The target is a ribonuclease H from the fungal family Arthrodermataceae; enzymes of this kind cut the RNA strand of RNA–DNA hybrids.

Target sequence: MPAARRGDTRDAERKPIPCWKFEPQRMYGQDVQPSLIEFPVEDMVFTTHATSISRRYSKLEPNLRSIIIAVDGACSENGMETSRAAIGVYVGKKSDYNASMRLDSSWATNQKAELAAGIYGLDAAREINDYGVDGESLTEVIIKTDSAYMVNGLTQWVDRWEANGYINADGQPVTNHYLFKELAWRIRDLASSRVNVYFWHVRREHNHEADQLARAALAR

Starting minibinder, 67 residues: PEKTRSEFFRDTFRSFYTVQDHLAEVAEREGQAAALAELARIEATGDPNVAGVVGPLRFFLIFLADQ

The site on the target spans strands carrying Phe39, Val41, Leu60 and Pro62, helical residues including Tyr28 and Leu36, and loops bearing the charged Asp43, Lys59 and Asp134. The binder meets it mainly through helices 1 and 3.

Structures and binding outcomes here all come from computation, with nothing measured in a laboratory. Each variant adds one mutation to the incumbent, the best design so far, and is compared with it.

## Variant 1: D66Q

Q: What does D66Q do in binder helix 3?

A: The modelled interface improves, and this variant becomes the incumbent. Asp66 has no steady partner, whereas the longer, neutral glutamine grazes target Tyr28 and Gln30. Nearby, binder Phe63 shifts from target Gln30 to Tyr28 and Ala50, so the benefit may be partly indirect.

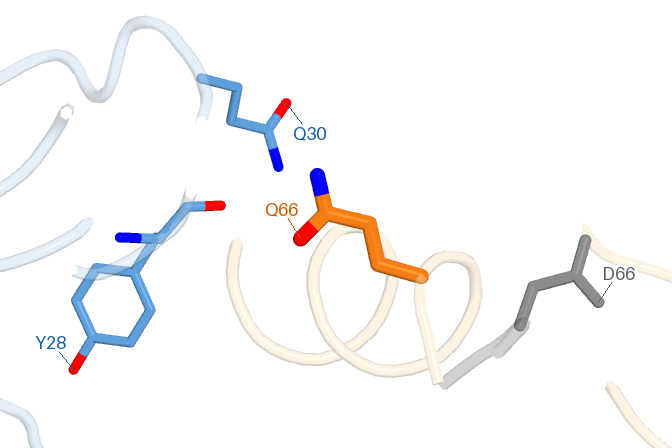
D66Q beside target Tyr28 and Gln30, with the old side chain gray, the new one orange and target residues blue. Only one of the repeated predictions is pictured each time, with dashes for its possible hydrogen bonds; the discussion ignores those that don't recur across predictions.

## Variant 2: F13V

Q: How does F13V, in helix 1, fare?

A: It is expected to help and is kept. Phenylalanine lies against target Phe39, Pro62 and Leu64; valine retains only Leu64 in this variant. A smaller hydrophobic group may let the helix settle more comfortably, but the contacts alone do not explain the gain.

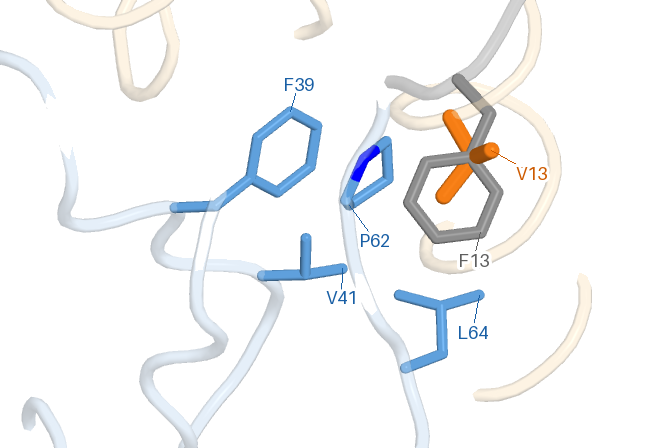
F13V with target Phe39, Val41, Pro62 and Leu64.

## Variant 3: S6N

Q: What follows from S6N, early in helix 1?

A: The modelled interface deteriorates, so Ser6 stays. Its hydroxyl hydrogen-bonds to target Asp134, which asparagine only brushes. The longer amide probably has the wrong geometry for that bond.

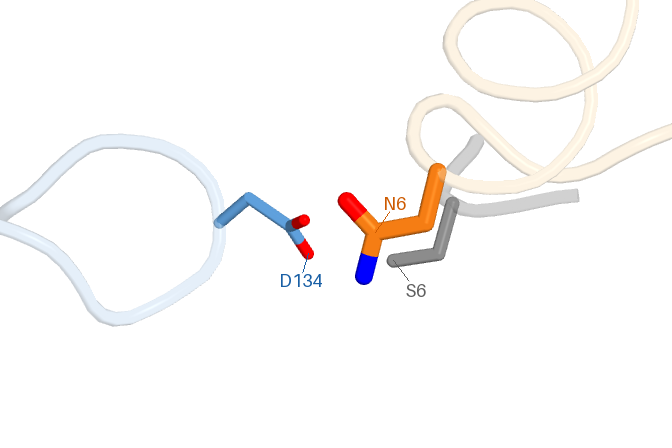
S6N beside target Asp134.

## Variant 4: P56K

Q: What happens with P56K in helix 3?

A: This mutation is expected to hurt badly and is dropped. Pro56 rests against target Phe39, while the lysine variant cannot be placed reliably on the target. A long, charged side chain plausibly fits poorly against this hydrophobic surface.

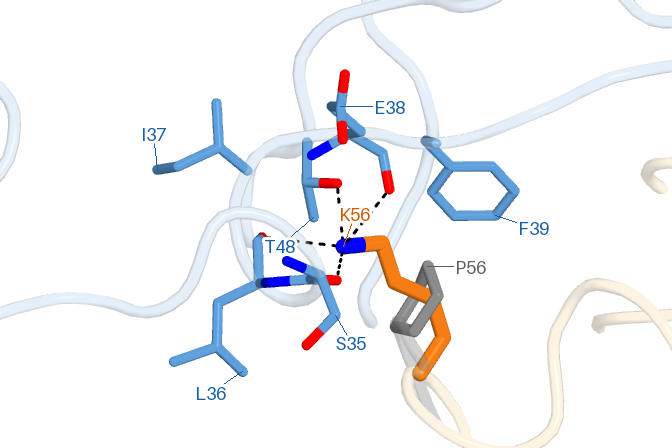
P56K with target Leu36, Phe39, Thr48 and neighbours.

## Variant 5: P56R

Q: How does P56R compare with the incumbent?

A: The modelled interface deteriorates sharply, and proline remains. Its contact with target Phe39 gives way to an uncertain binding arrangement. As with lysine, bulk, charge or loss of the proline ring could be responsible.

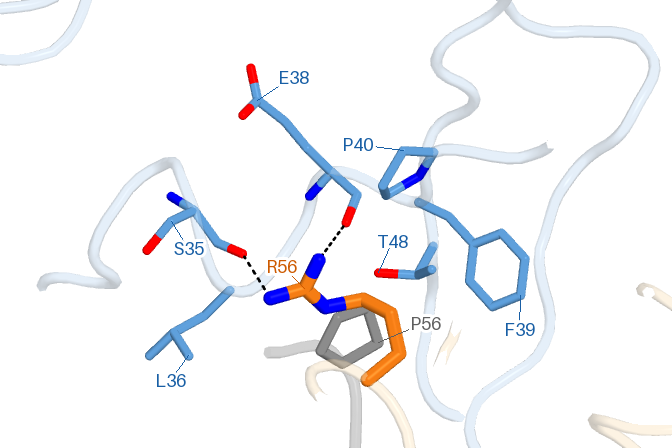
P56R with target Leu36, Glu38, Phe39 and neighbours.

## Variant 6: Q66Y

Q: What does Q66Y do at the end of helix 3?

A: It is expected to hurt, so Gln66 is retained. In the incumbent, this glutamine now hydrogen-bonds to target Gln30; tyrosine merely skims Tyr28, Gly29 and Gln30. Binder Phe9 also loses target Asp134. The ring apparently offers too little to replace the polar bond.

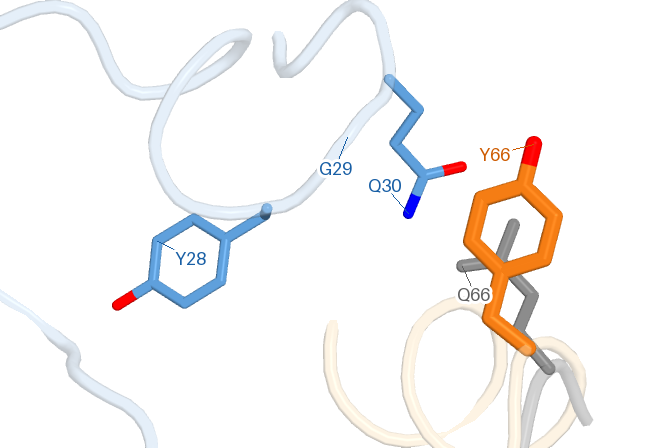
Q66Y beside target Tyr28, Gly29 and Gln30.

## Variant 7: F63L

Q: What is the effect of F63L in helix 3?

A: The modelled interface improves, giving a new incumbent. Phenylalanine contacts target Ala50, Ser58 and Leu60; leucine sits against Tyr28 and Leu60. Binder Pro56 gains target Leu36 and Thr48, and binder Gln67 gains target Tyr57, suggesting that the smaller side chain seats the whole helix better.

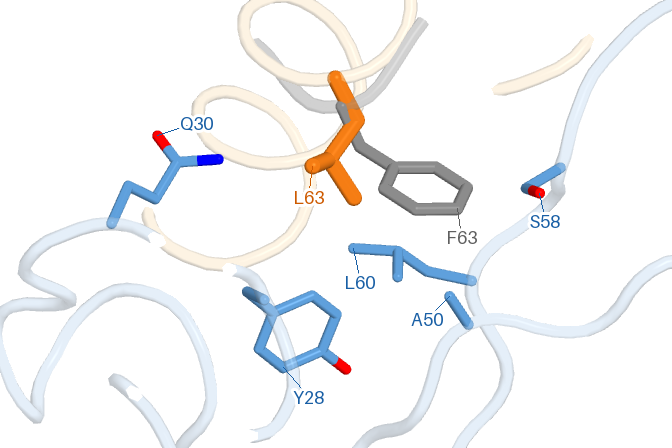
F63L with target Tyr28, Gln30, Ala50, Ser58 and Leu60.

## Variant 8: E28Q

Q: Where does E28Q, in helix 1, leave the design?

A: The modelled interface is about as good as before, and Glu28 stays. The neutral amide gives up a salt bridge to target Arg56 and finds no lasting partner. That ion pair seems to contribute little, though contacts shift elsewhere too.

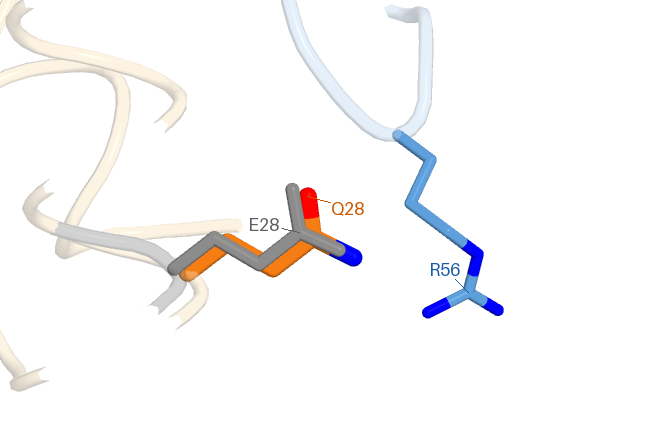
E28Q beside target Arg56.

## Variant 9: F59L

Q: How does helix 3 respond to F59L?

A: Little change is expected, and the incumbent stands. Phe59 nestles among target Tyr28, Val32, Leu36, Ile37 and Leu60. Leucine loses Val32 and Ile37 but apparently preserves enough hydrophobic contact through the rest.

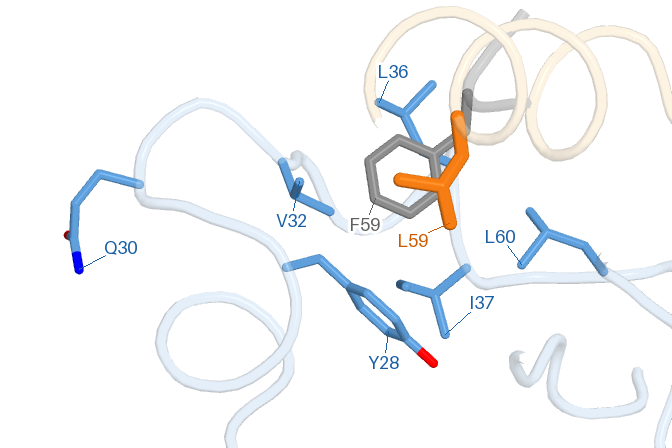
F59L with target Tyr28, Val32, Leu36, Ile37 and Leu60.

## Variant 10: P56T

Q: What comes of P56T in helix 3?

A: The mutation is expected to hurt and is set aside. Proline touches target Leu36, Phe39 and Thr48. Threonine trades Leu36 for Leu60 and hydrogen-bonds to the target's Glu38 backbone, while binder Arg58 also loses Leu36. The added bond seemingly cannot make up for proline's shape and fit.

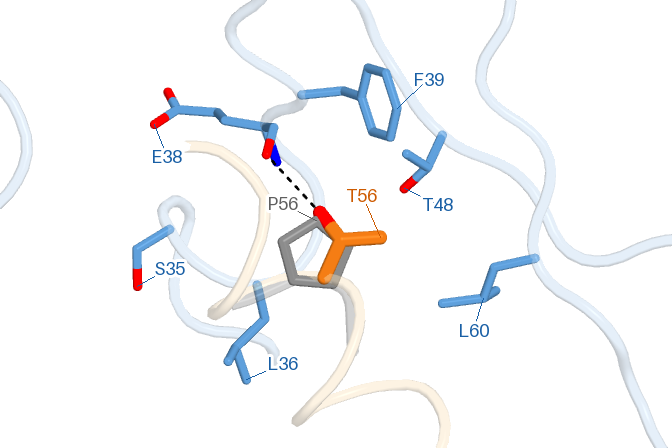
P56T with target Leu36, Glu38, Phe39, Thr48 and Leu60.

## Variant 11: Q67R

Q: What does Q67R do at the binder's C-terminus?

A: The modelled interface holds level, so Gln67 remains. Both side chains lean on target Tyr57, but arginine loses the hydrogen bond to the target's Ser58 backbone. Binder Val13 gains target Phe39, which may offset that loss.

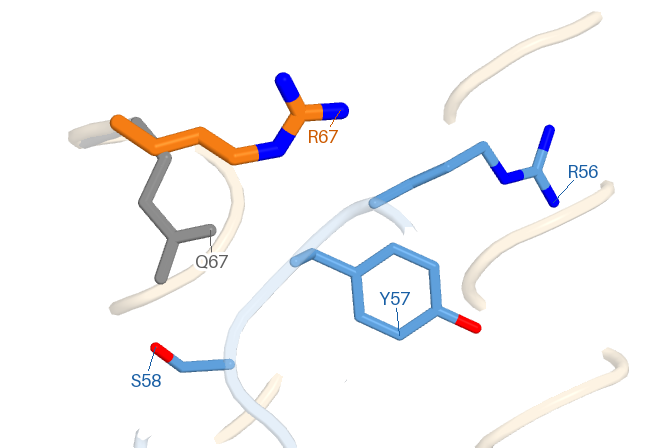
Q67R beside target Arg56, Tyr57 and Ser58.

## Variant 12: F59Y

Q: How does F59Y, in helix 3, turn out?

A: The modelled interface deteriorates greatly, and Phe59 stays. Tyrosine keeps target Leu36 but exchanges Tyr28, Val32, Ile37 and Leu60 for Gln33 and Ser35. Binder Pro56 also loses target Leu36 and Thr48. Since leucine is tolerated here, the likely problem is a hydroxyl that the hydrophobic pocket cannot accommodate.

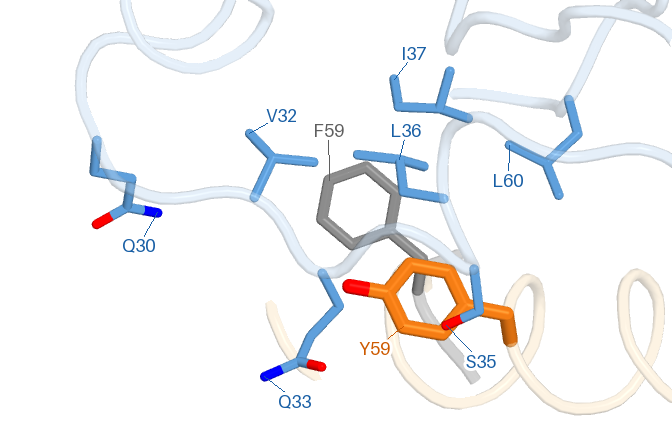
F59Y with target Val32, Gln33, Ser35, Leu36, Ile37 and Leu60.

## Variant 13: P56A

Q: What is the result of P56A in helix 3?

A: It is expected to hurt, leaving the incumbent in place. Proline's close contacts with target Leu36, Phe39 and Thr48 become glancing ones. Alanine is small and nonpolar, so avoiding bulk and charge seems insufficient; the ring itself probably matters.

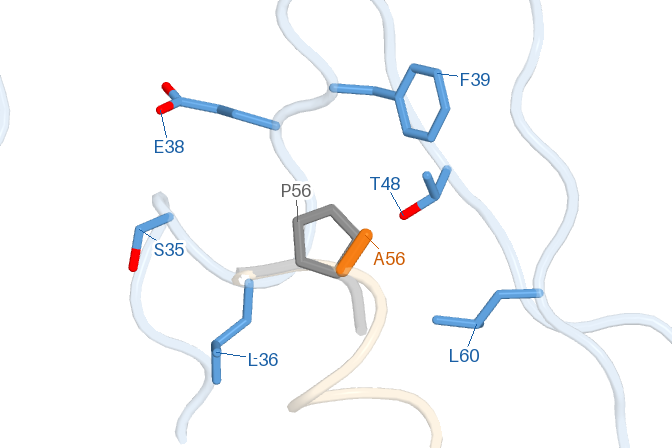
P56A with target Leu36, Phe39, Thr48 and neighbours.

## Variant 14: F9R

Q: What happens with F9R in helix 1?

A: This mutation is expected to help and is carried forward. Phenylalanine contacts target Val41, Phe46, Val133 and Asp134. Arginine keeps all but Val133 and adds salt bridges to target Asp43 and Asp134. Its hydrocarbon stem and charged tip appear to suit this mixed patch, even though binder Ser6 loses its hydrogen bond to Asp134.

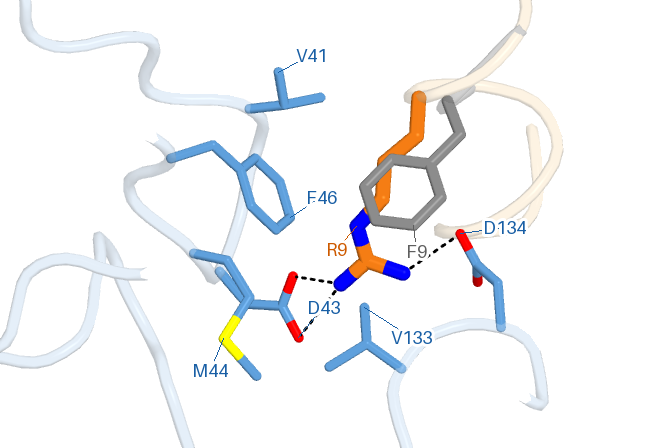
F9R with target Val41, Asp43, Phe46, Val133 and Asp134.

## Variant 15: G52D

Q: How does G52D fare in the loop before helix 3?

A: It is expected to make little difference and is not adopted. Glycine lightly contacts target Pro40, whereas aspartate forms a salt bridge with target Lys93. The cost of shedding water or restricting the loop may cancel any gain.

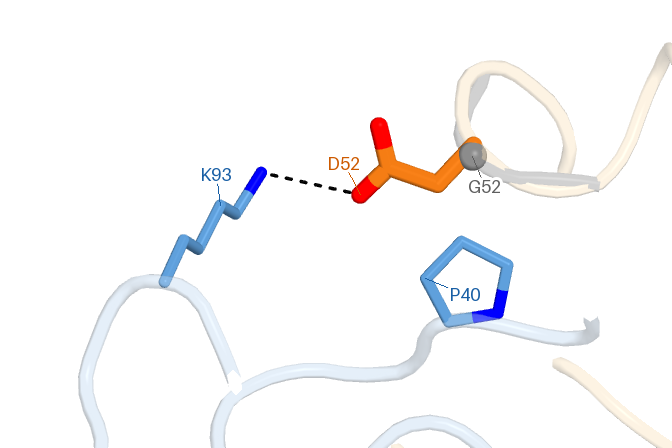
G52D beside target Pro40 and Lys93.

## The resulting design

The best design overall is variant 14, which combines D66Q, F13V, F63L and F9R. Its modelled interface is far better than the starting one and is predicted with confidence.

Final sequence: PEKTRSEFRRDTVRSFYTVQDHLAEVAEREGQAAALAELARIEATGDPNVAGVVGPLRFFLILLAQQ

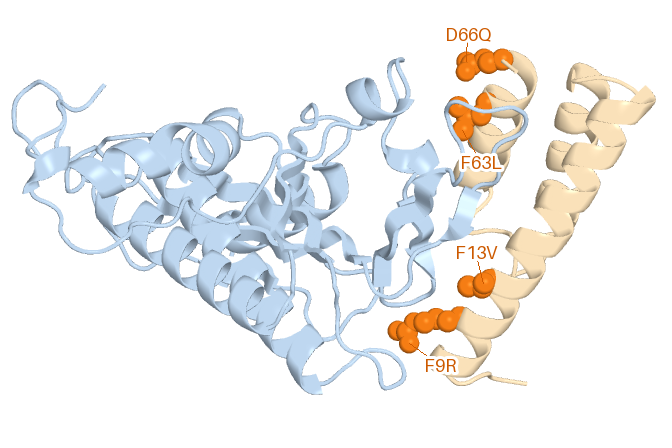
The final complex, with the target pale blue, the binder pale orange and side chains that differ from the start as orange spheres.

## What this target wants

The predictions favor a closely fitted hydrophobic centre. On binder helix 3, that means proline at 56 against target Leu36 and Thr48, phenylalanine or leucine at 59 among target Tyr28, Leu36 and Leu60, and leucine over phenylalanine at 63. On helix 1, valine is preferred to phenylalanine at 13. Binder Thr12, Phe16 and Phe60 also cover the target's Phe39 and Leu60 region, though no variant tests them.

Around that centre, the predictions favor matched polar groups: arginine at binder position 9 for target Asp43 and Asp134, and glutamine at 66 for target Gln30. Salt bridges from binder positions 28 and 52 appear optional.

The changes predicted to be most damaging, and so most worth avoiding, are lysine or arginine at binder position 56 and tyrosine at 59. Threonine or alanine at 56, asparagine at 6 and tyrosine at 66 are also disfavored.